Reading a nanobody interface on a DUF5615 family PIN-like protein

The surface this nanobody covers combines two helical stretches with neighbouring loops, and offers a mixture of nonpolar side chains, polar groups and exposed backbone. It belongs to the target, a DUF5615 family PIN-like protein from Chloroflexota. All structures and binding changes here come from computation, and none is a laboratory measurement.

Target sequence: MSAPRFLFDVHLHKEAARQLRLKGIDVLHVGDIDLQDAPDSQIMAYAIQDGRAMVTCDEGYARFHYTFAEQDITHYGIVYFRMEDQCQSISIIVREIETIAKAAADAADLQDQLWRVSL

Starting nanobody: QVQLVESGGGLVQAGDSLRLSCAASGRDFIFVSMGWFRQALGKEREFVAVIGPIVSITYYTDSVKGRFTISRDNAKNTVYLQMNSLKPEDTAVYYCARIKRWLGGRPISESEVAYWGQGTQVTVSS

Backbone model:
């Protein structure tokens, strides 16, 4: 069993990704792989190929969850920060992603799930 | 519902080339891994090749490496198998497959296939 892995959308601070990596959590930012200017569909395809939960503030990514369920497409999780001020907060992002990573027994617990971050 | 339709099979001579096509119905083709299997008469269906959502991520069974190339055209919802330097032992029914999940670096078992095509016959005479 392997720990959850994450891909951060362009709108999340790279510093949040860095702090999570220091805590031993496997996090990539789209800027680390030169996808910061790519269409959402290409970024989501990368997350699926690389077995990563997509972390985003964009409702468009959250909508992929529903279309994937309709089409029997596997994904490895979507973590959706609904509120813009949460999305801009490094400390909230680090806390919530660390909580999700520690609560999940392995990456399978995030598979095909949409996690709407409350608070 | 997902439907897969293969085409491009036929009778050719050893050393010839063929390109198989598989048209996939449905939306969001770009997010799924697609593969090819084949079944020779009297044998079990075997893995041939697979391609991921990231088109450079592929895997081939050893007997076809260097001769076969899997590719995809996401605008047309189509996956291809270019088969070069064909041999009589490549004679089989070729099946397109939509894969449940695949992260790369390994072959696919039949239990990992979500949807199968109907198959297209490839016959290579000596």
């Amino acid at each position: 069993m392997s720990a959850p892995r994450f891909l951060f959308d362009v709108h999340l601070h790279k510093e949040a990704a860095r702090q999570l990596r220091l805590k031993g959590i496997d996090v990539l930012h789209v800027g680390d792989i030169d996808l910061q200017d790519a269409p959402d569909s290409q970024i989501m395809a990368y997350a699926i190929q690389d077995g990563r939960a997509m972390v985003t503030c964009d409702e468009g990514y959250a909508r992929f969850h529903y279309t994937f369920a309709e089409q029997d497409i596997t994904h490895y999780g979507i973590v959706y920060f609904r509120m813009e001020d949460q999305c801009q907060s490094i400390s909230i992002i680090v806390r919530e992603i660390e909580t999700i990573a520690k609560a999940a027994a392995d990456a399978a617990d995030l598979q095909d799930q949409l996690w709407r971050v409350s608070l | 519902q997902v439907q897969l339709v293969e085409s491009g099979g036929g009778l050719v001579q050893a050393g010839d080339s063929l390109r198989l096509s598989c048209a996939a119905s449905g939306r969001d083709f770009i997010f799924v891994s697609m593969g090819w299997f084949r079944q020779a008469l009297g044998k079990e269906r075997e893995f041939v090749a697979v391609i991921g959502p990231i088109v450079s991520i592929t895997y081939y069974t050893d007997s076809v490496k260097g001769r076969f190339t899997i590719s995809r055209d996401n605008a047309k919802n189509t996956v291809y198998l270019q088969m070069n330097s064909l041999k009589p032992e490549d004679t089989a029914v070729y099946y397109c497959a939509r894969i449940k999940r695949w992260l790369g670096g390994r072959p696919i078992s039949e239990s990992e296939v979500a949807y199968w095509g109907q198959g297209t016959q490839v016959t290579v005479s000596s």

Residues are numbered sequentially along each chain, not by an antibody scheme. Every replacement is in the binder, and each step is compared with the parent, the best design up to that point.

Step 1. Characterise the effect of Lys100Thr on binding to the target. Prediction: strongly unfavourable. In the parent, Lys100 of CDR3 hydrogen-bonds through backbone to the target's Thr74, whereas the variant has no reliable pose. Threonine has the same backbone groups, so its branched side chain may disturb the loop shape that presents them.

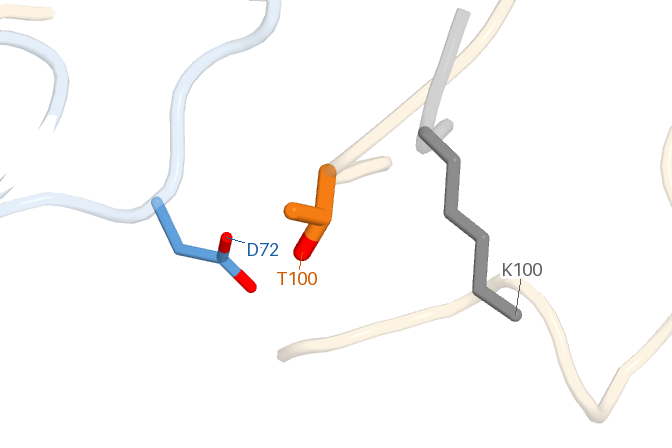
Lys100Thr beside the target's Asp72, with the old side chain gray, the new one orange and target residues blue. Only one of the repeated predictions is pictured each time, with dashes for its possible hydrogen bonds; the text goes by what most predictions agree on, which may be fewer bonds.

Step 2. What is your best estimate of whether Gly52Leu strengthens, weakens or preserves binding? Prediction: it weakens binding greatly. Gly52 in CDR2 only grazes the target's Gln49, and with leucine there the binder cannot be placed with confidence. There is probably too little room for a side chain.

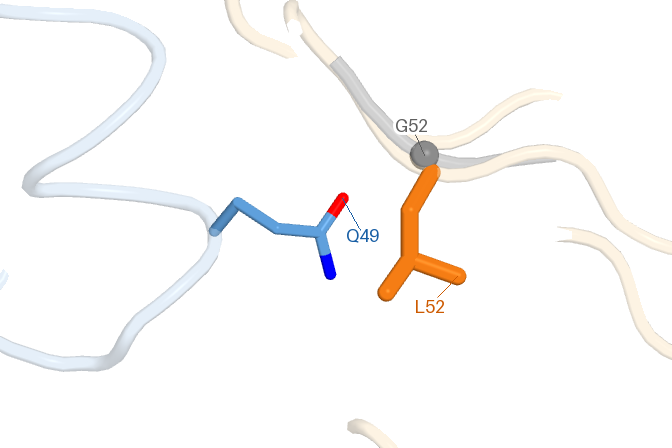
Gly52Leu, laid onto the parent's pose, near the target's Gln49.

Step 3. If the Phe31Leu variant were made, would it lose grip on the target? Prediction: yes, its grip would loosen sharply. Phe31 in CDR1 nestles against the target's Ser41, Met44, Ala45, Ile48, Phe64 and Phe68, a largely nonpolar pocket. Leucine yields no dependable pose, suggesting that a smaller hydrophobic group cannot stand in for the flat ring.

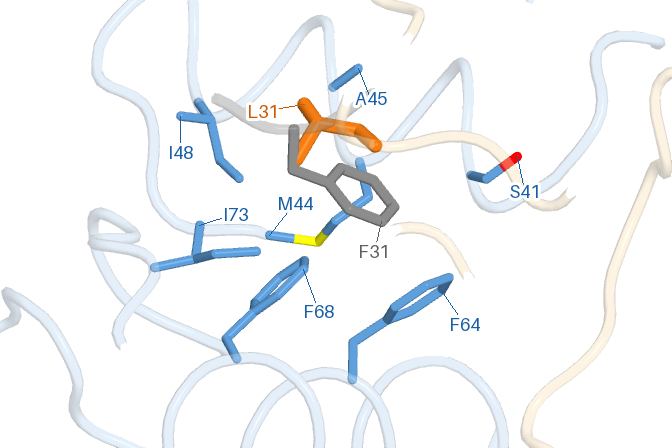
Phe31Leu among the target's Ser41, Met44, Ala45, Ile48, Phe64, Phe68 and Ile73.

Step 4. Identify the impact of Gly52Thr on binding strength. Prediction: it decreases steeply. Unlike glycine, threonine presses against the target's Gln49 and hydrogen-bonds to it. The binder also gains contacts from Val55 to Gln49 and Asp28 to Ile73. However, its Pro53 leaves Ala45, its Ile54 leaves Tyr46, and its Arg27 loses a backbone hydrogen bond to Gln71. As with leucine, added bulk seems to unseat the binder.

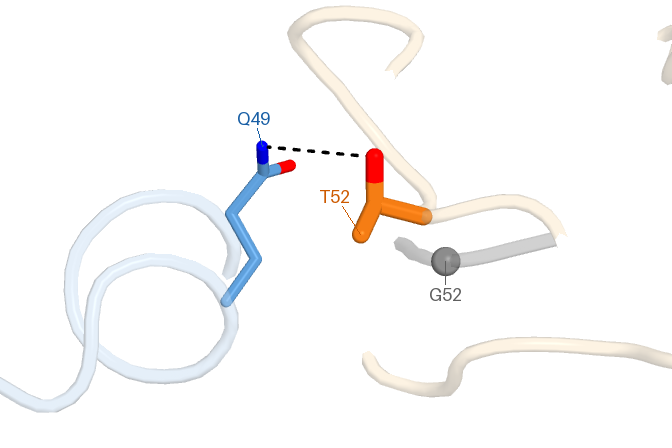
Gly52Thr next to the target's Gln49.

Step 5. Characterise the effect of Arg101Gln on binding. Prediction: favourable. Arg101 in CDR3 rests on the target's Thr74. Glutamine keeps that contact and adds a hydrogen bond to the target's Gln111, which plausibly explains the gain, since amides can both donate and accept such bonds. This variant becomes the parent.

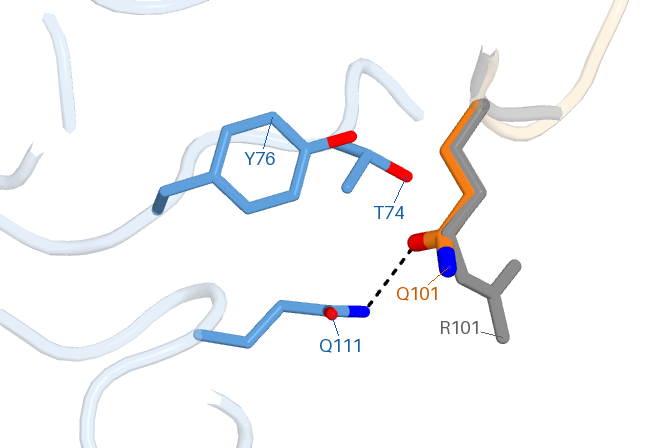
Arg101Gln with the target's Thr74, Tyr76 and Gln111.

Step 6. By your estimate, does Phe31His strengthen, weaken or preserve binding? Prediction: it weakens binding severely. The pose that seats Phe31 in its pocket is no longer found with any certainty. Histidine has a ring, but a smaller and more polar one, likely a poor match for the target's Met44, Ile48, Phe64 and Phe68.

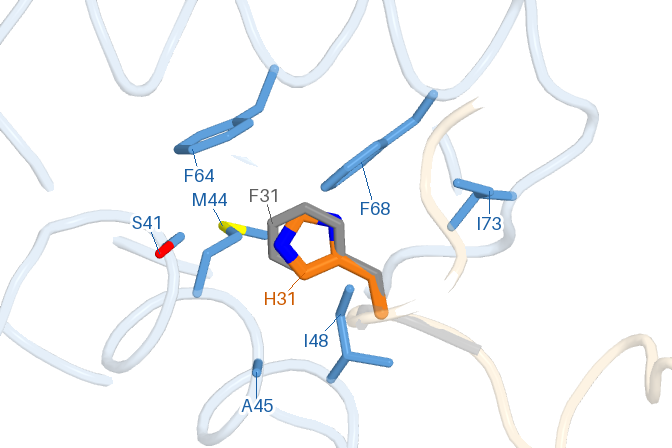
Phe31His, laid onto the parent's pose, among target residues including Met44, Ile48, Phe64 and Phe68.

Step 7. Would a Tyr115Leu variant lose grip on the target? Prediction: yes, by a wide margin. Tyr115 in CDR3 hydrogen-bonds to the target's Asp72, while leucine makes no lasting contact. The binder's Arg98 also loses its bond to the Asp72 backbone, so the tyrosine may steady this whole polar patch. A new contact between the binder's Asp28 and the target's Ile73 does not compensate.

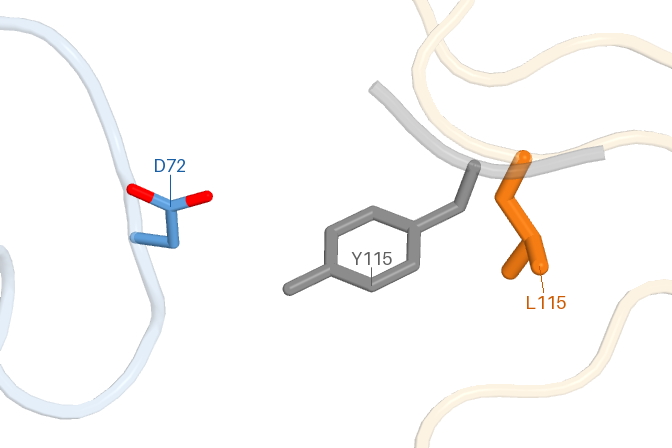
Tyr115Leu near the target's Asp72.

Step 8. Identify the impact of Tyr115Phe on binding strength. Prediction: it decreases. Without the hydroxyl, the bond to the target's Asp72 disappears and the ring finds no stable partner. The binder's Pro53 also slips off the target's Ala45. The setback is smaller than with leucine, suggesting that both ring and hydroxyl contribute.

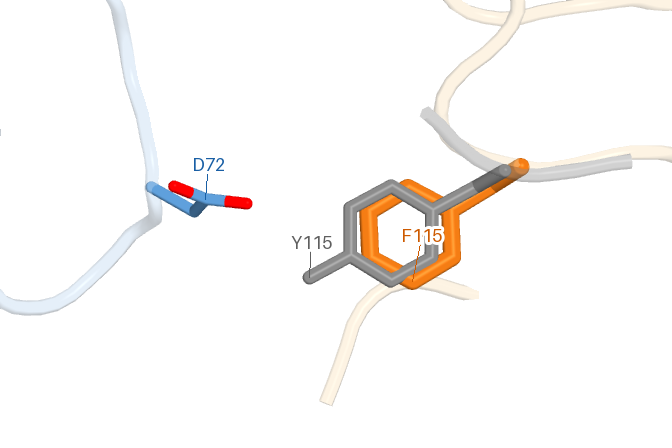
Tyr115Phe near the target's Asp72.

Step 9. Characterise the effect of Gly26Ala on binding. Prediction: neutral, with binding essentially unaltered. Glycine and alanine alike merely brush the target's Gln71 from CDR1, so the added methyl appears to have little to do. The parent keeps glycine.

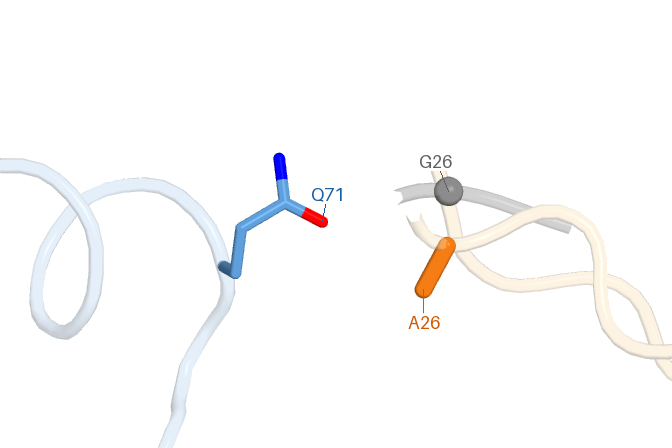
Gly26Ala beside the target's Gln71.

Step 10. Would you estimate that Trp102Asn strengthens, weakens or preserves binding? Prediction: it weakens binding greatly. Trp102 in CDR3 only skims the target's Gln49 and Tyr76, yet asparagine leaves the pose unresolved. Such light contacts do not explain the result; perhaps the large ring supports the loop itself.

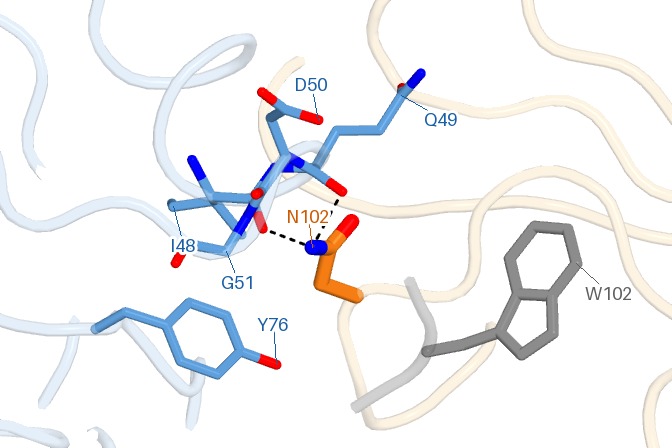
Trp102Asn near the target's Ile48, Gln49, Asp50, Gly51 and Tyr76.

Step 11. If Gln101Val were made, would the binder lose grip? Prediction: yes, its grip would loosen considerably. Valine still lies against the target's Thr74 but cannot hydrogen-bond to Gln111. In CDR2, Pro53 loses the target's Ala45 and Ile54 its backbone bond to Gln49. Arginine also lacks the Gln111 bond, so valine's short, branched shape may carry a further cost.

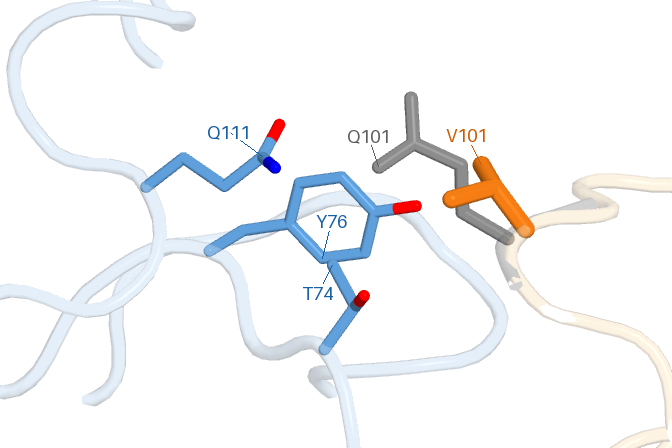
Gln101Val with the target's Thr74, Tyr76 and Gln111.

Step 12. Identify the impact of Phe31Met on binding strength. Prediction: it falls sharply. Where phenylalanine fills the target's pocket, methionine gives no trustworthy pose. It is nonpolar and adaptable, but presumably lacks the broad, rigid face that fits against the target's Phe64 and Phe68.

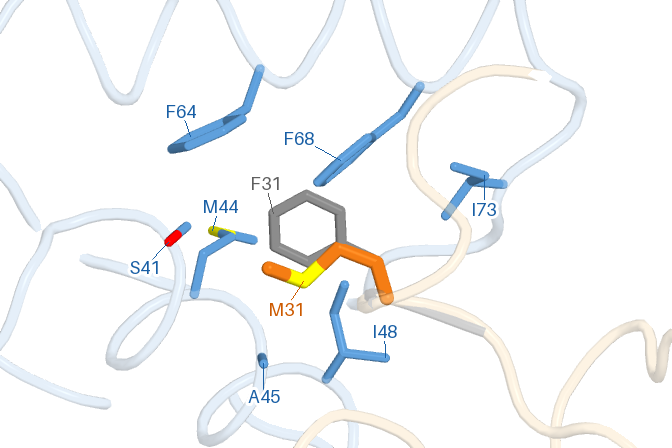
Phe31Met, laid onto the parent's pose, among target residues including Met44, Ile48, Phe64 and Phe68.

Step 13. Characterise the effect of Ile30Glu/Ile57Val on binding. Prediction: favourable. In CDR1, Glu30 grazes the target's Ser41 and Ala45, just as Ile30 does in the parent. In CDR2, Val57 keeps isoleucine's contact with the target's Gln49. Elsewhere, the binder's Asp28 settles against the target's Phe68. These modest shifts do not clearly explain the gain, and neither replacement can be credited alone. Both pass into the new parent.

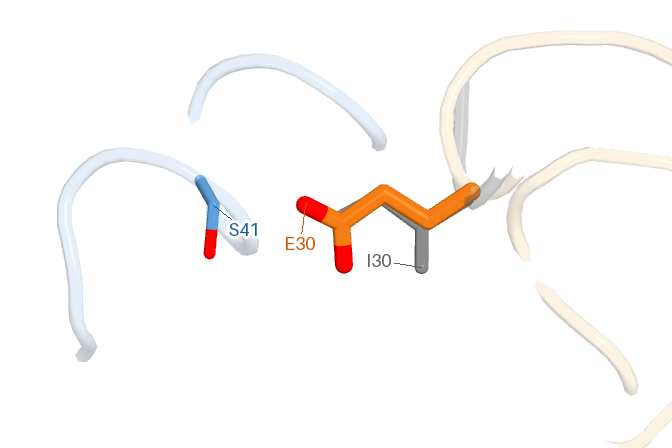
Ile30Glu near the target's Ser41.

Step 14. What is your best estimate for Ile54Arg/Leu103Tyr: stronger, weaker or preserved binding? Prediction: much weaker. Ile54 in CDR2 lies across the target's Ala45, Tyr46 and Gln49, with a backbone hydrogen bond to the last, while Leu103 in CDR3 covers the target's Gly51 and Tyr76. The variant has no convincing pose. Either the long, charged arginine or the bulkier tyrosine could spoil a close fit, and their effects cannot be separated.

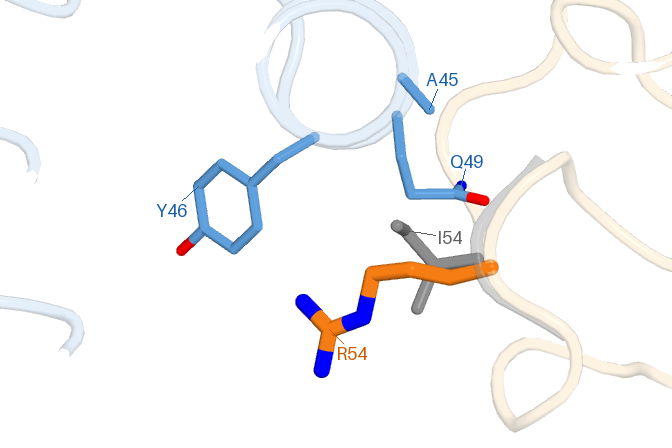
Ile54Arg, laid onto the parent's pose, with the target's Ala45, Tyr46 and Gln49.

Step 15. Would an Asp28Gly variant lose grip on the target? Prediction: no, its grip would tighten. Asp28 in CDR1 leans on the target's Phe68, whereas glycine only just reaches Ile73. The binder's neighbouring Arg27 gains a hydrogen bond to the target's Thr67. Removing a charge from beside a nonpolar ring may help, as may a more flexible backbone. This variant becomes the parent.

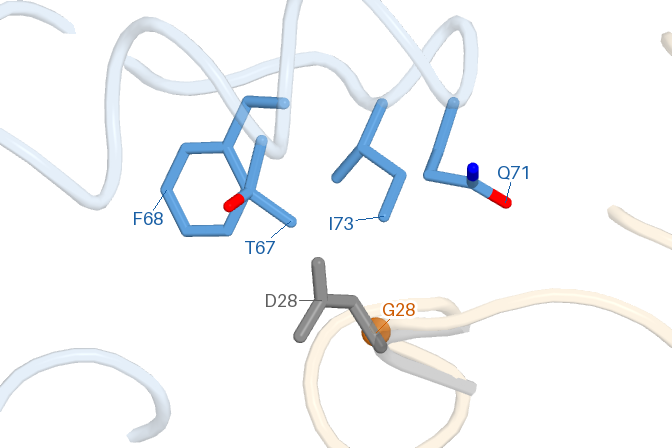
Asp28Gly with the target's Thr67, Phe68, Gln71 and Ile73.

Step 16. Identify the impact of Phe31Tyr on binding strength. Prediction: it decreases. Tyrosine touches the same pocket residues as phenylalanine, but the binder's Arg27 loses its bond to the target's Thr67. The six-membered ring apparently preserves the pose where leucine, histidine and methionine do not, while the hydroxyl may be awkward in a nonpolar site.

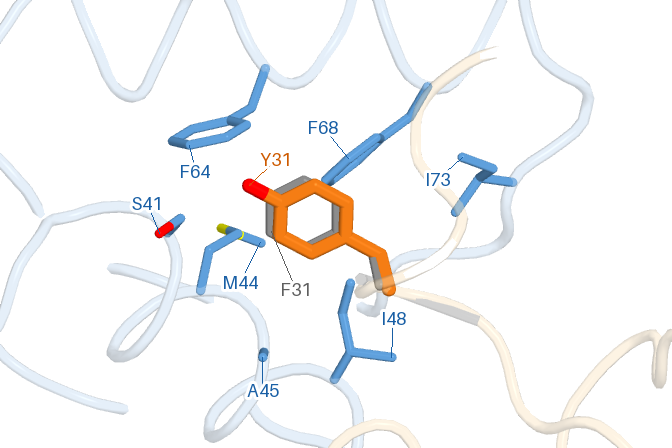
Phe31Tyr among target residues including Met44, Ile48, Phe64 and Phe68.

Step 17. Characterise the effect of Gly26Tyr on binding. Prediction: neutral, with little change either way. Despite its size, tyrosine makes only the same glancing contact with the target's Gln71 as glycine. Together with alanine, it suggests an open position at the interface's edge. The parent is retained.

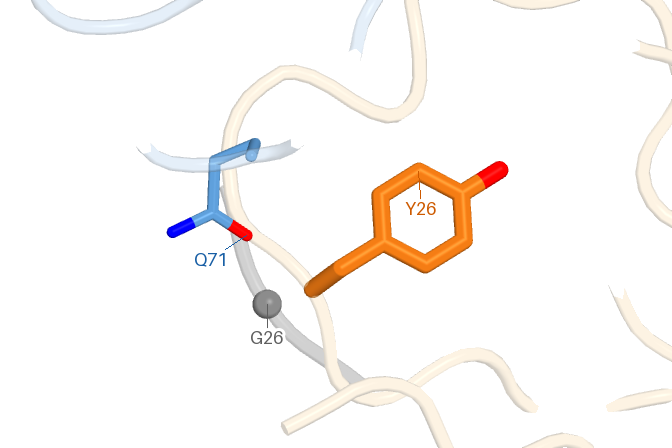
Gly26Tyr beside the target's Gln71.

The best design overall is that of step 15, carrying Asp28Gly/Ile30Glu/Ile57Val/Arg101Gln. Its interface is modelled with confidence, and it is predicted to bind far better than the starting nanobody.

Final sequence: QVQLVESGGGLVQAGDSLRLSCAASGRGFEFVSMGWFRQALGKEREFVAVIGPIVSVTYYTDSVKGRFTISRDNAKNTVYLQMNSLKPEDTAVYYCARIKQWLGGRPISESEVAYWGQGTQVTVSS

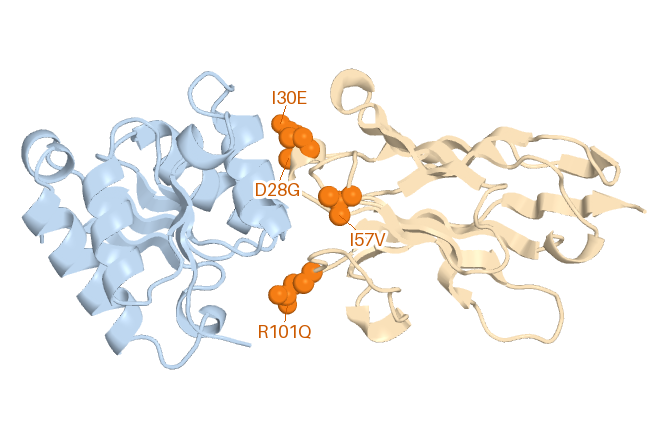
The final complex, with the target pale blue, the binder pale orange and side chains that differ from the start as orange spheres.

What does this target want from a binder? The predictions favour phenylalanine at binder position 31, filling the pocket lined by the target's Met44, Ile48, Phe64 and Phe68. They also favour polar partners for the target's loops: glutamine at 101 for Gln111, and tyrosine at 115 for Asp72. Glycine is preferred at 52 and 28, and Glu30 with Val57 is supported as a pair. Lys100 and Trp102 are worth keeping, possibly for the shape of CDR3.

In the final model, the binder's Pro53, Ile54 and Leu103 supply nonpolar packing, Arg27 forms a salt bridge with the target's Glu70, and Arg98 bonds to the backbone of the target's Gln71 and Asp72, though none of these is varied alone. Position 26 appears tolerant. The predictions argue against smaller or more polar side chains at 31, bulk at 52, valine at 101, loss of the hydroxyl at 115, and the Ile54Arg/Leu103Tyr combination.